User: What are the target and the starting binder?

Model: The target is a cytochrome c domain-containing protein from Pseudomonadota: MKRSFARFAALGGLCFSLPGYAQMGMMGPGHMMMGMSMVRHHFVMANGIDPQYASAENPLQPSQPNLLSGKRLFEQNCARCHGPRGLGDGPDGKNLTPRPANIAAVSKMPMASDGYLLWTISEGGVPVGSAMPPFKGALREEDIWKIITYVRSL

The starting design is a 69-residue minibinder: DPAEVNAKADAVFDLMTPAQQEYYLDFRGFVRDTLAKTKSEADRAKLRSRYRTYGLQLVEEVRREAAAQ

Here is the predicted structure of the unmutated complex.
């Protein structure tokens, strides 16, 4: 008896509101997990972090001068894609696939050691096929550490 | 060893956020599948070591977050 009423109402109300899209969590090529596409994470699991970077440790303390310098460098070099708070929402990144990472979230991940972050910024997206530019030729390593120090504060 | 990491992560699975759960399940599946395809014993040992390192760090982070809130 109730089979007719439930089928009509449920199907008519939901079939074009795309409930499968919402429940699948946007599983397409732009899918992000914990603020990142999993391509770099899988690369590291299969291959390790590039040995030139893997044991690196940030020599800087999160002092106010280092944080202010890092913030300035981040705004100049990163924020156009990653947004001013590092959320991956910058205007120059909105059409990229994969999207720019949510750096504030990624920097808290277990895999995101200092070596991981130095590698990611230095070599950019080339190892993993993303559009992030490499910064090793544009910034001194000390300046990349200042960016990392600031990113850790987000 | 993957079994050790899986046991510890499974023990705290209900403390994980939905995002951490999705990450862990992807992570575990990728490591299993990559081990099945990796013939070099040295590369298999490195993959197991990386899984242990990052898997236990995730477990530690989940426990720390649960204790804080």
């Amino acid at each position: 008896m109730k089979r007719s009423f439930a089928r009509f109402a449920a199907l008519g109300g939901l079939c074009f509101s795309l409930p499968g899209y919402a429940q699948m969590g946007m599983m397409g090529p732009g899918h992000m997990m914990m603020g990142m596409s999993m391509v770099r994470h899988h690369f590291v699991m299969a291959n390790g972090i590039d040995p030139q970077y893997a044991s690196a440790e940030n020599p800087l303390q999160p002092s106010q001068p280092n944080l202010l310098s890092g913030k300035r460098l981040f705004e100049q070099n990163c924020a156009r894609c990653h947004g001013p708070r590092g959320l991956g929402d910058g205007p120059d990144g909105k059409n990229l696939t994969p999207r720019p990472a949510n750096i504030a979230a990624v920097s808290k991940m277990p895999m995101a050691s200092d070596g991981y972050l130095l590698w990611t910024i230095s070599e950019g997206g080339v190892p993993v096929g993303s559009a992030m530019p490499p910064f090793k030729g544009a910034l001194r390593e000390e300046d990349i550490w200042k960016i990392i120090t600031y990113v850790r504060s987000l | 060893d993957p079994a050790e990491v899986n046991a510890k992560a499974d023990a705290v699975f209900d403390l994980m956020t939905p995002a951490q759960q999705e990450y862990y399940l992807d992570f575990r599946g990728f490591v299993r599948d990559t081990l099945a395809k990796t013939k070099s014993e040295a590369d298999r040992a490195k993959l197991r070591s990386r899984y242990r390192t990052y898997g236990l760090q995730l477990v530690e982070e989940v426990r720390r977050e649960a204790a804080a809130q």

All structures and binding outcomes here are computed, not measured.

User: Where does the binder sit?

Model: Its second and third helices lie against the target's helical stretch from Met38 to Ala46 and a loop carrying Met109, Pro110 and Met111. The surface is rich in methionine, with polar groups supplied by His41, His42 and exposed backbone.

User: Does E61M make it a weaker binder?

Model: No, a stronger one is predicted. Glu61, on the binder's third helix, has no stable contact, whereas methionine rests against target Pro110, as binder Tyr23 now does too. Covering the nonpolar proline ring probably helps. This mutant becomes the incumbent.

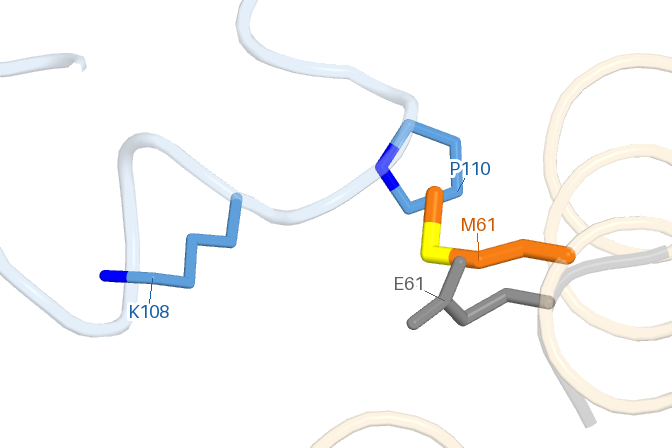
E61M beside target Lys108 and Pro110, with the old side chain gray, the new one orange and target residues blue. Each close-up shows one of several predicted models, with close polar atoms joined by dashes; the text follows the consensus of the predictions, so the two can differ.

User: Does the mutant with D26Q and F30T bind less or more avidly than the incumbent?

Model: Less avidly, by prediction. On the second helix, Gln26 loses the aspartate's hydrogen bond to target His42. Thr30 makes one instead, but lacks the phenylalanine's contact with target Met45. Either mutation could be responsible, and neither is kept.

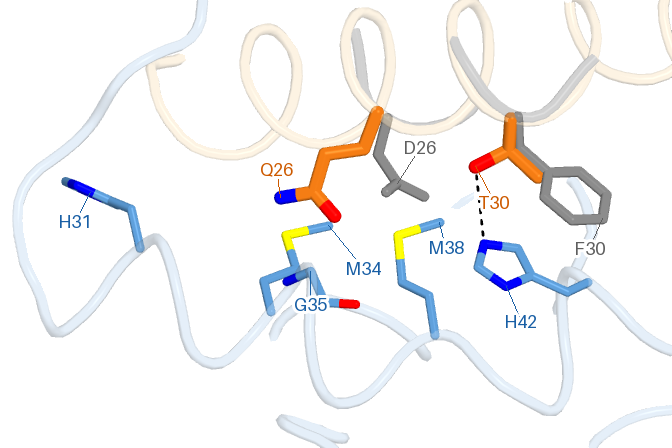
D26Q and F30T near target Met38 and His42, with the old binder laid onto the new pose.

User: What is your best estimate for Y23R?

Model: It weakens binding, by this estimate. The binder's Tyr23 spans target Met38, His41, Met109 and Pro110. Arginine hydrogen-bonds to Ser37 and His41 but lets go of Met109 and Pro110. Polar bonds seem a poor substitute for that broad ring contact, so tyrosine stays.

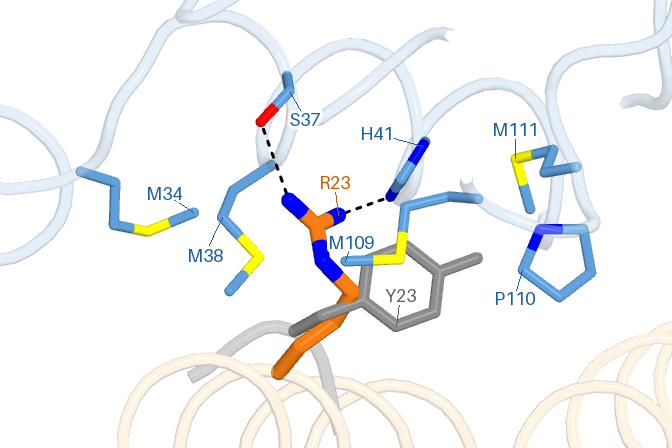
Y23R among target Ser37, Met38, His41, Met109 and Pro110.

User: Can I order F27L without worrying about losing binding?

Model: Yes, predicted binding improves greatly. Phe27, on the second helix, touches target Met45 and Met111. Leucine meets Met38 instead, and binder Tyr54 gains target Val44. The smaller side chain may let the helices seat better, though the contacts hardly explain so large a gain. Leu27 joins Met61 in the incumbent.

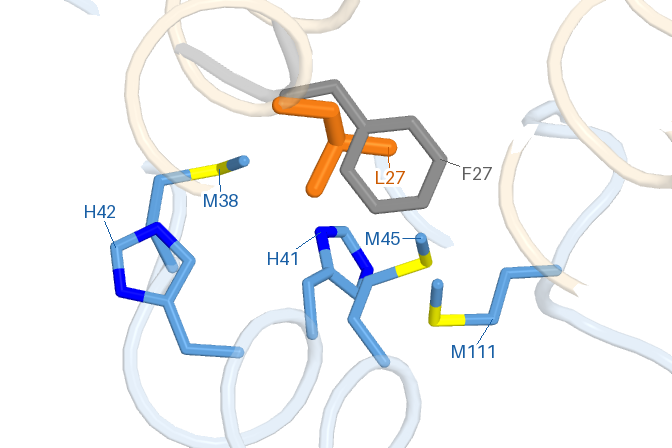
F27L near target Met38, Met45 and Met111, with the old binder laid onto the new pose.

User: Quick check on M61Q: gain, loss or wash?

Model: A predicted wash. Glutamine trades contact with target Pro110 for a hydrogen bond to the backbone of Lys108. Apparently either flexible, uncharged side chain can serve here. The incumbent keeps Met61.

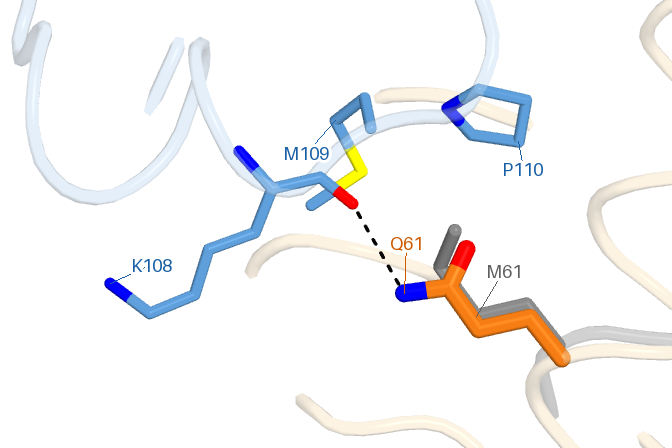
M61Q beside target Lys108, Met109 and Pro110.

User: What is the expected affinity change for R50M?

Model: A large predicted decrease. Arg50, on the third helix, hydrogen-bonds to the backbone of target Met45 and Ala46 and lies along Asn47 and Gly48. Methionine touches Val44 and Met45 but cannot donate those bonds. Arginine probably satisfies carbonyls exposed at the end of the target helix, and it stays.

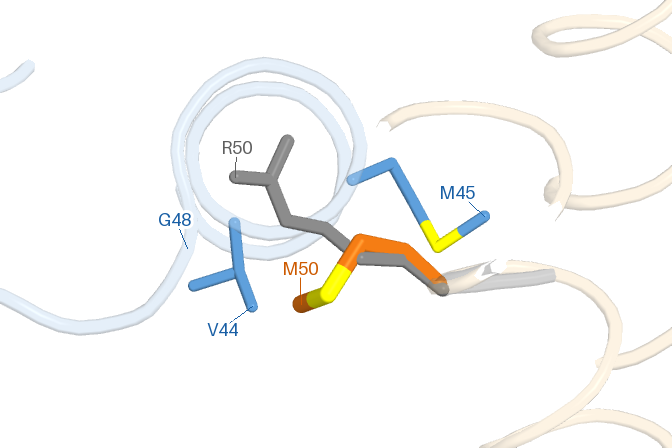
R50M near target Val44, Met45 and Gly48, with the old binder laid onto the new pose.

User: Does M61F weaken binding?

Model: Yes, the mutant is predicted to be far weaker. Phenylalanine only grazes target Lys108 and Pro110, and binder Tyr23 also loses Pro110. A rigid ring may be unable to settle where methionine and glutamine can bend into place. Met61 remains.

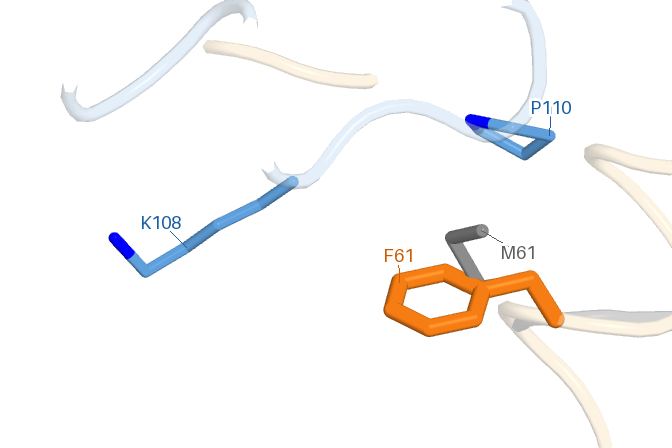
M61F beside target Lys108 and Pro110, with the old binder laid onto the new pose.

User: Do E22M and Y54I together bind less or more avidly than the incumbent?

Model: Less avidly, in the model. Met22, on the second helix, adds target Met33 to the glutamate's contact with Met34. Ile54, on the third, keeps target Met45, Pro110 and Met111 but loses Val44. The binder also shifts position, so the cause is unclear. Both are dropped.

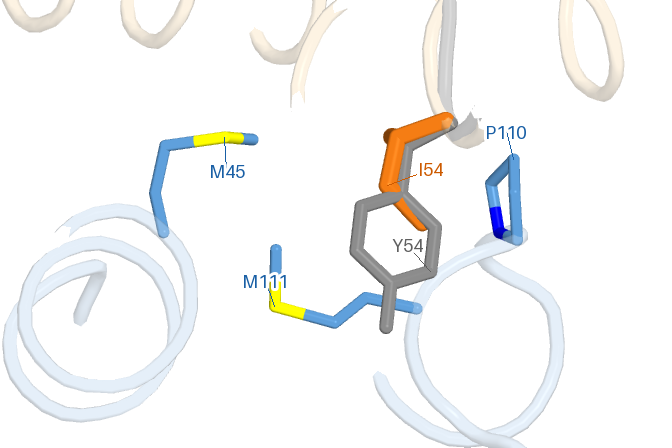
Y54I against target Met45, Pro110 and Met111, with the old binder laid onto the new pose.

User: Would you estimate that F30L strengthens, weakens or preserves binding?

Model: Weakens, by this estimate. Leucine touches the same target residues, His42 and Met45, so no missing partner explains it. A flat aromatic ring may cover them better. The mutation is not kept.

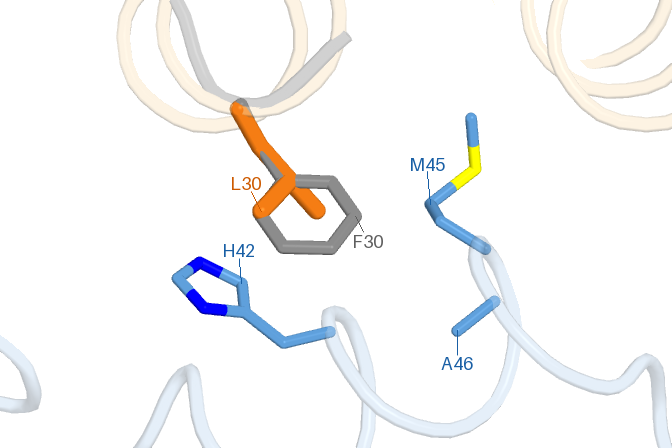
F30L beside target His42, Met45 and Ala46.

User: Can I order E22I without losing binding?

Model: No, predicted binding drops. Binder Glu22 lies against target Met34, while isoleucine only brushes Gly30, His31 and Met34. Its shorter, branched chain may lack the reach, so glutamate stays.

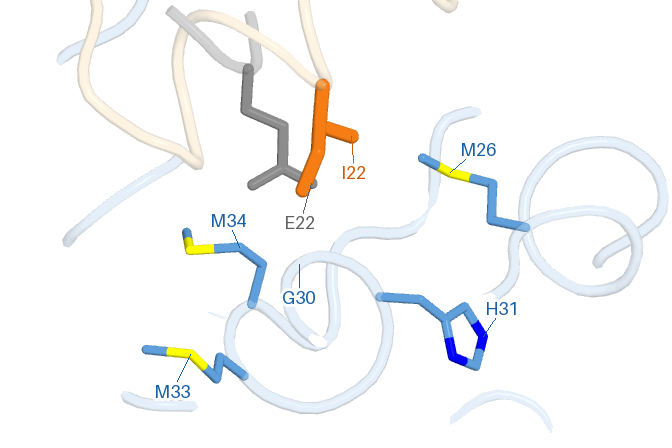
E22I near target Gly30, His31 and Met34.

User: And A19D: gain, loss or wash?

Model: A wash, as computed. Ala19, on the second helix, sits at the fringe of the site. Aspartate makes firmer contact with target Met34 and Ala105, but a charge beside nonpolar groups may cancel any benefit. The incumbent is unchanged.

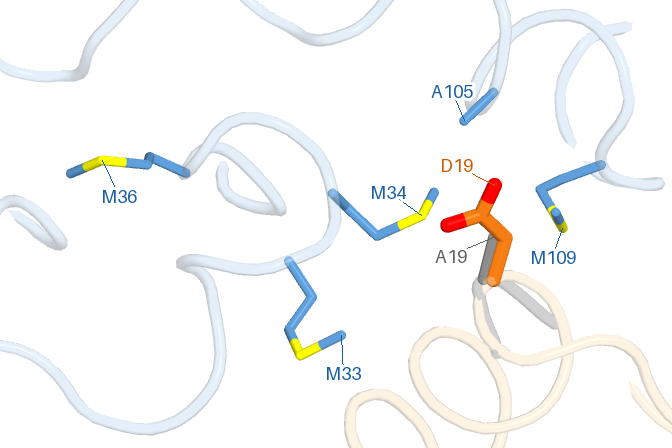
A19D near target Met34, Met36, Ala105 and Met109.

User: What affinity change is expected for D26N with Y54W?

Model: A large decrease is expected. Asn26 still hydrogen-bonds to target His42, and Trp54 keeps all the tyrosine's partners, so the contacts offer no explanation. The lost charge or the extra bulk could matter, but this mutant cannot separate them. Neither is kept.

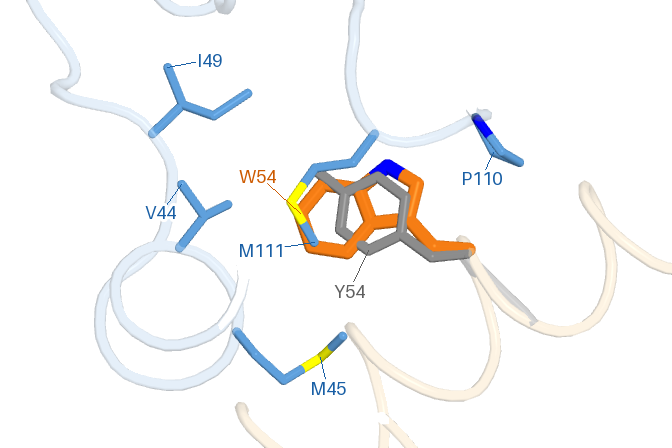
Y54W among target Val44, Met45, Pro110 and Met111, with the old binder laid onto the new pose.

User: Does combining D14S with R50M make a weaker binder?

Model: Yes, far weaker by prediction, and the mutant cannot be placed reliably on the target. Asp14, on the first helix, has no lasting target contact in the incumbent. R50M is already harmful alone, so losing its backbone bonds is the likely cause, while the serine's effect is unknown. Both are discarded.

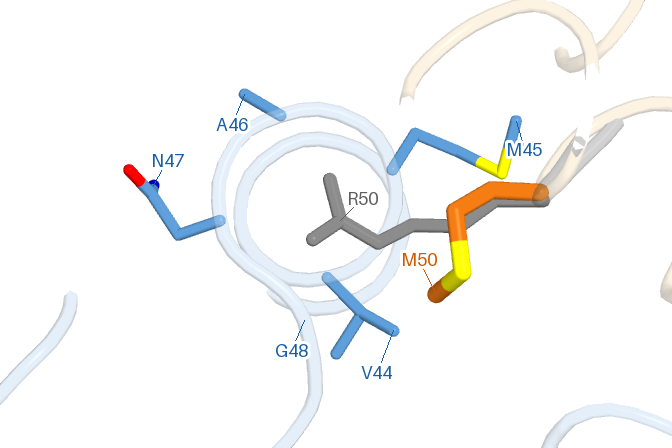
R50M near target Val44 through Gly48, with the mutant laid onto the earlier design's pose.

User: Does the mutant with Q21R and F30Y bind less or more avidly?

Model: More avidly, by prediction. Binder position 21, on the second helix, has no consistent target contact before or after. Tyr30 covers target His42 and Met45 as phenylalanine does. The pose moves, and binder Tyr23, Asp26 and Leu27 gain target Met111, His42 and Met45, respectively. Neither mutation can take the credit from this comparison alone. Both enter the incumbent.

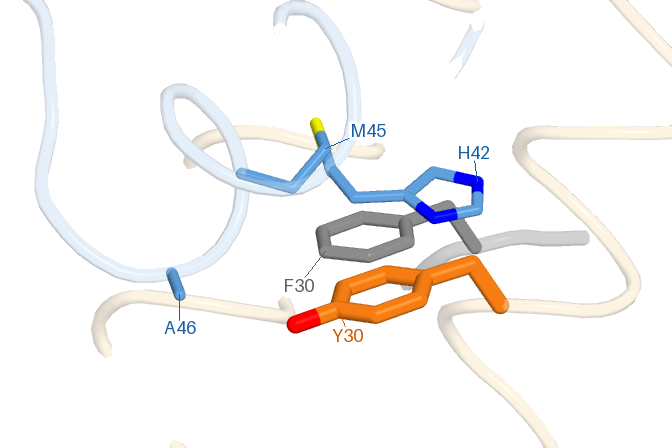
F30Y beside target His42, Met45 and Ala46.

User: What is your estimate for Y30F, keeping Arg21?

Model: It weakens binding, by this estimate. The ring still meets target His42 and Met45, although the pose changes. This isolates the hydroxyl and suggests it contributes, even though no hydrogen bond accounts for the effect. Tyr30 stays.

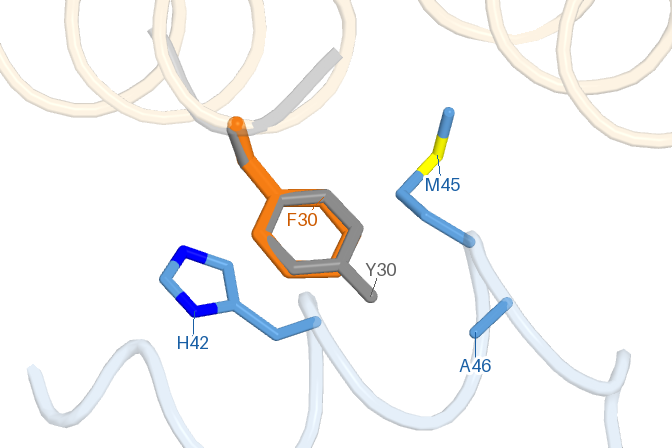
Y30F beside target His42, Met45 and Ala46.

User: Can I order L25F with R50Q without worrying about binding?

Model: No, predicted binding falls sharply. Binder position 25 makes no steady target contact with either side chain. Gln50 bonds to the backbone of target Val44 instead of Met45 and Ala46, loses Asn47 and Gly48, and the binder moves. Glutamine may lack arginine's reach and charge, though Phe25 could contribute to the loss. Neither is kept.

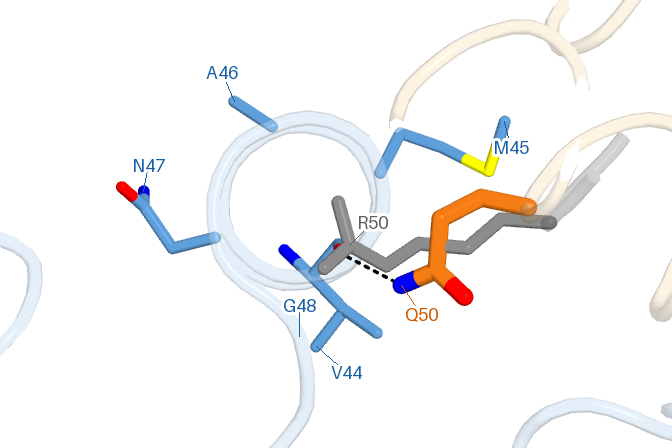
R50Q near target Val44, Met45, Ala46, Asn47 and Gly48.

User: Quick check on D26E: gain, loss or wash?

Model: A predicted loss. Glutamate keeps the charge, the contacts with target Met38 and His42, and the hydrogen bond to His42. The pose changes, however, perhaps to accommodate the extra methylene. Asp26 remains.

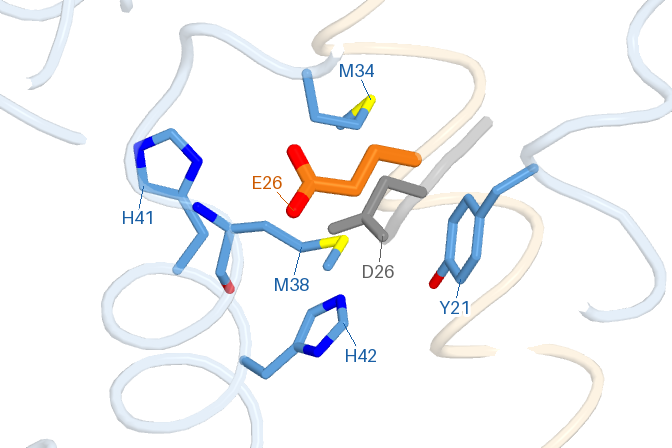
D26E near target Met38, His41 and His42.

User: What is the expected affinity change for R28F?

Model: A large computed decrease. Arg28, on the second helix, has no stable target contact. Phenylalanine picks up target Tyr21, outside the main site, while the pose shifts and binder Tyr23 loses Pro110 and Met111, including a backbone hydrogen bond to Met111. The new hydrophobic patch may favor a poorer arrangement. Arginine stays.

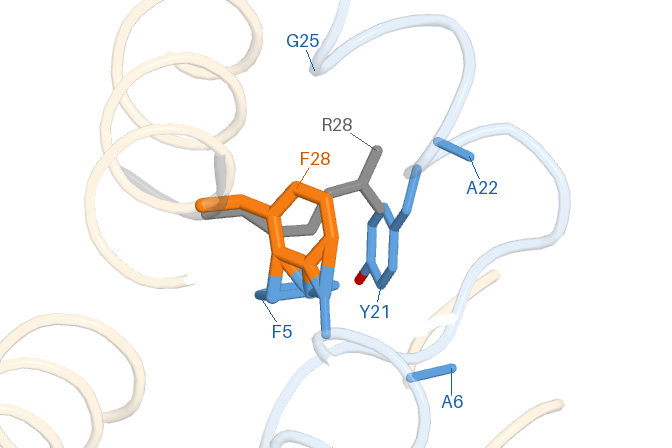
R28F near target Phe5 and Tyr21, with the old binder laid onto the new pose.

User: Does E22D make it a weaker binder?

Model: Yes, weaker in the model. In this incumbent, Glu22 lies along target Met34, Met36 and Met38. Aspartate only skims His31, Met34 and Met38, and the binder shifts. With the charge unchanged, lost length is the likely reason, as with isoleucine. Glu22 stays.

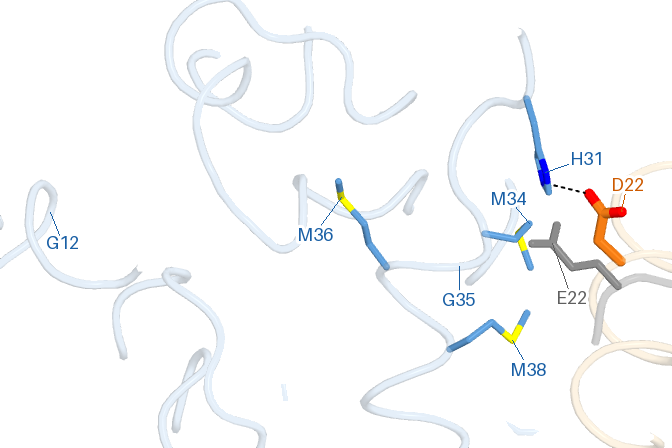
E22D near target His31, Met34, Met36 and Met38.

User: Which design comes out best overall?

Model: The one carrying Q21R, F27L, F30Y and E61M: DPAEVNAKADAVFDLMTPAQREYYLDLRGYVRDTLAKTKSEADRAKLRSRYRTYGLQLVEMVRREAAAQ

Its interface is modelled with confidence, and it is predicted to bind far better than the starting design.

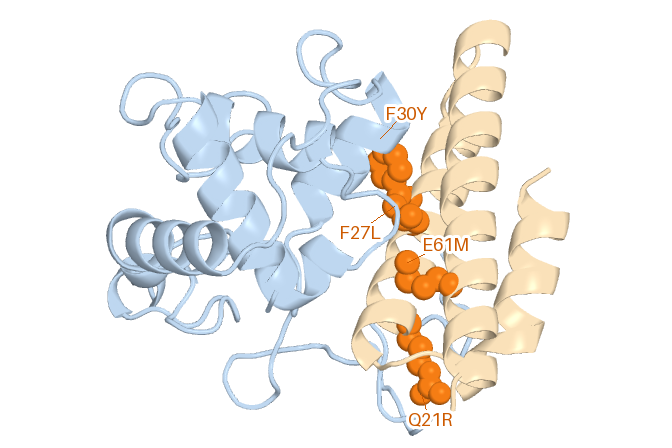
The final complex, with the target pale blue, the binder pale orange and side chains that differ from the start as orange spheres.

User: What does this target want from a binder?

Model: The predictions favor closely fitted nonpolar surfaces around target Met45 and the Pro110 loop, with a few precise hydrogen bonds. On the binder's second helix, that means an aromatic Tyr23 reaching the loop, leucine rather than phenylalanine at 27, and Tyr30 over target His42 and Met45. The short Asp26 suits target His42, while the longer Glu22 reaches the nearby methionines.

On the binder's third helix, they favor Arg50 bonding to the backbone of target Met45 and Ala46, and a flexible, uncharged methionine or glutamine at 61. Tyr54 bridges both target patches and is worth keeping, although its replacements appear only in double mutants.

The predictions argue against replacing binder Arg50, putting phenylalanine at 28 or 61, trading the ring at 23 for arginine, shortening 22 or lengthening 26. On this methionine-rich surface, shape and reach appear to matter more than added hydrophobicity.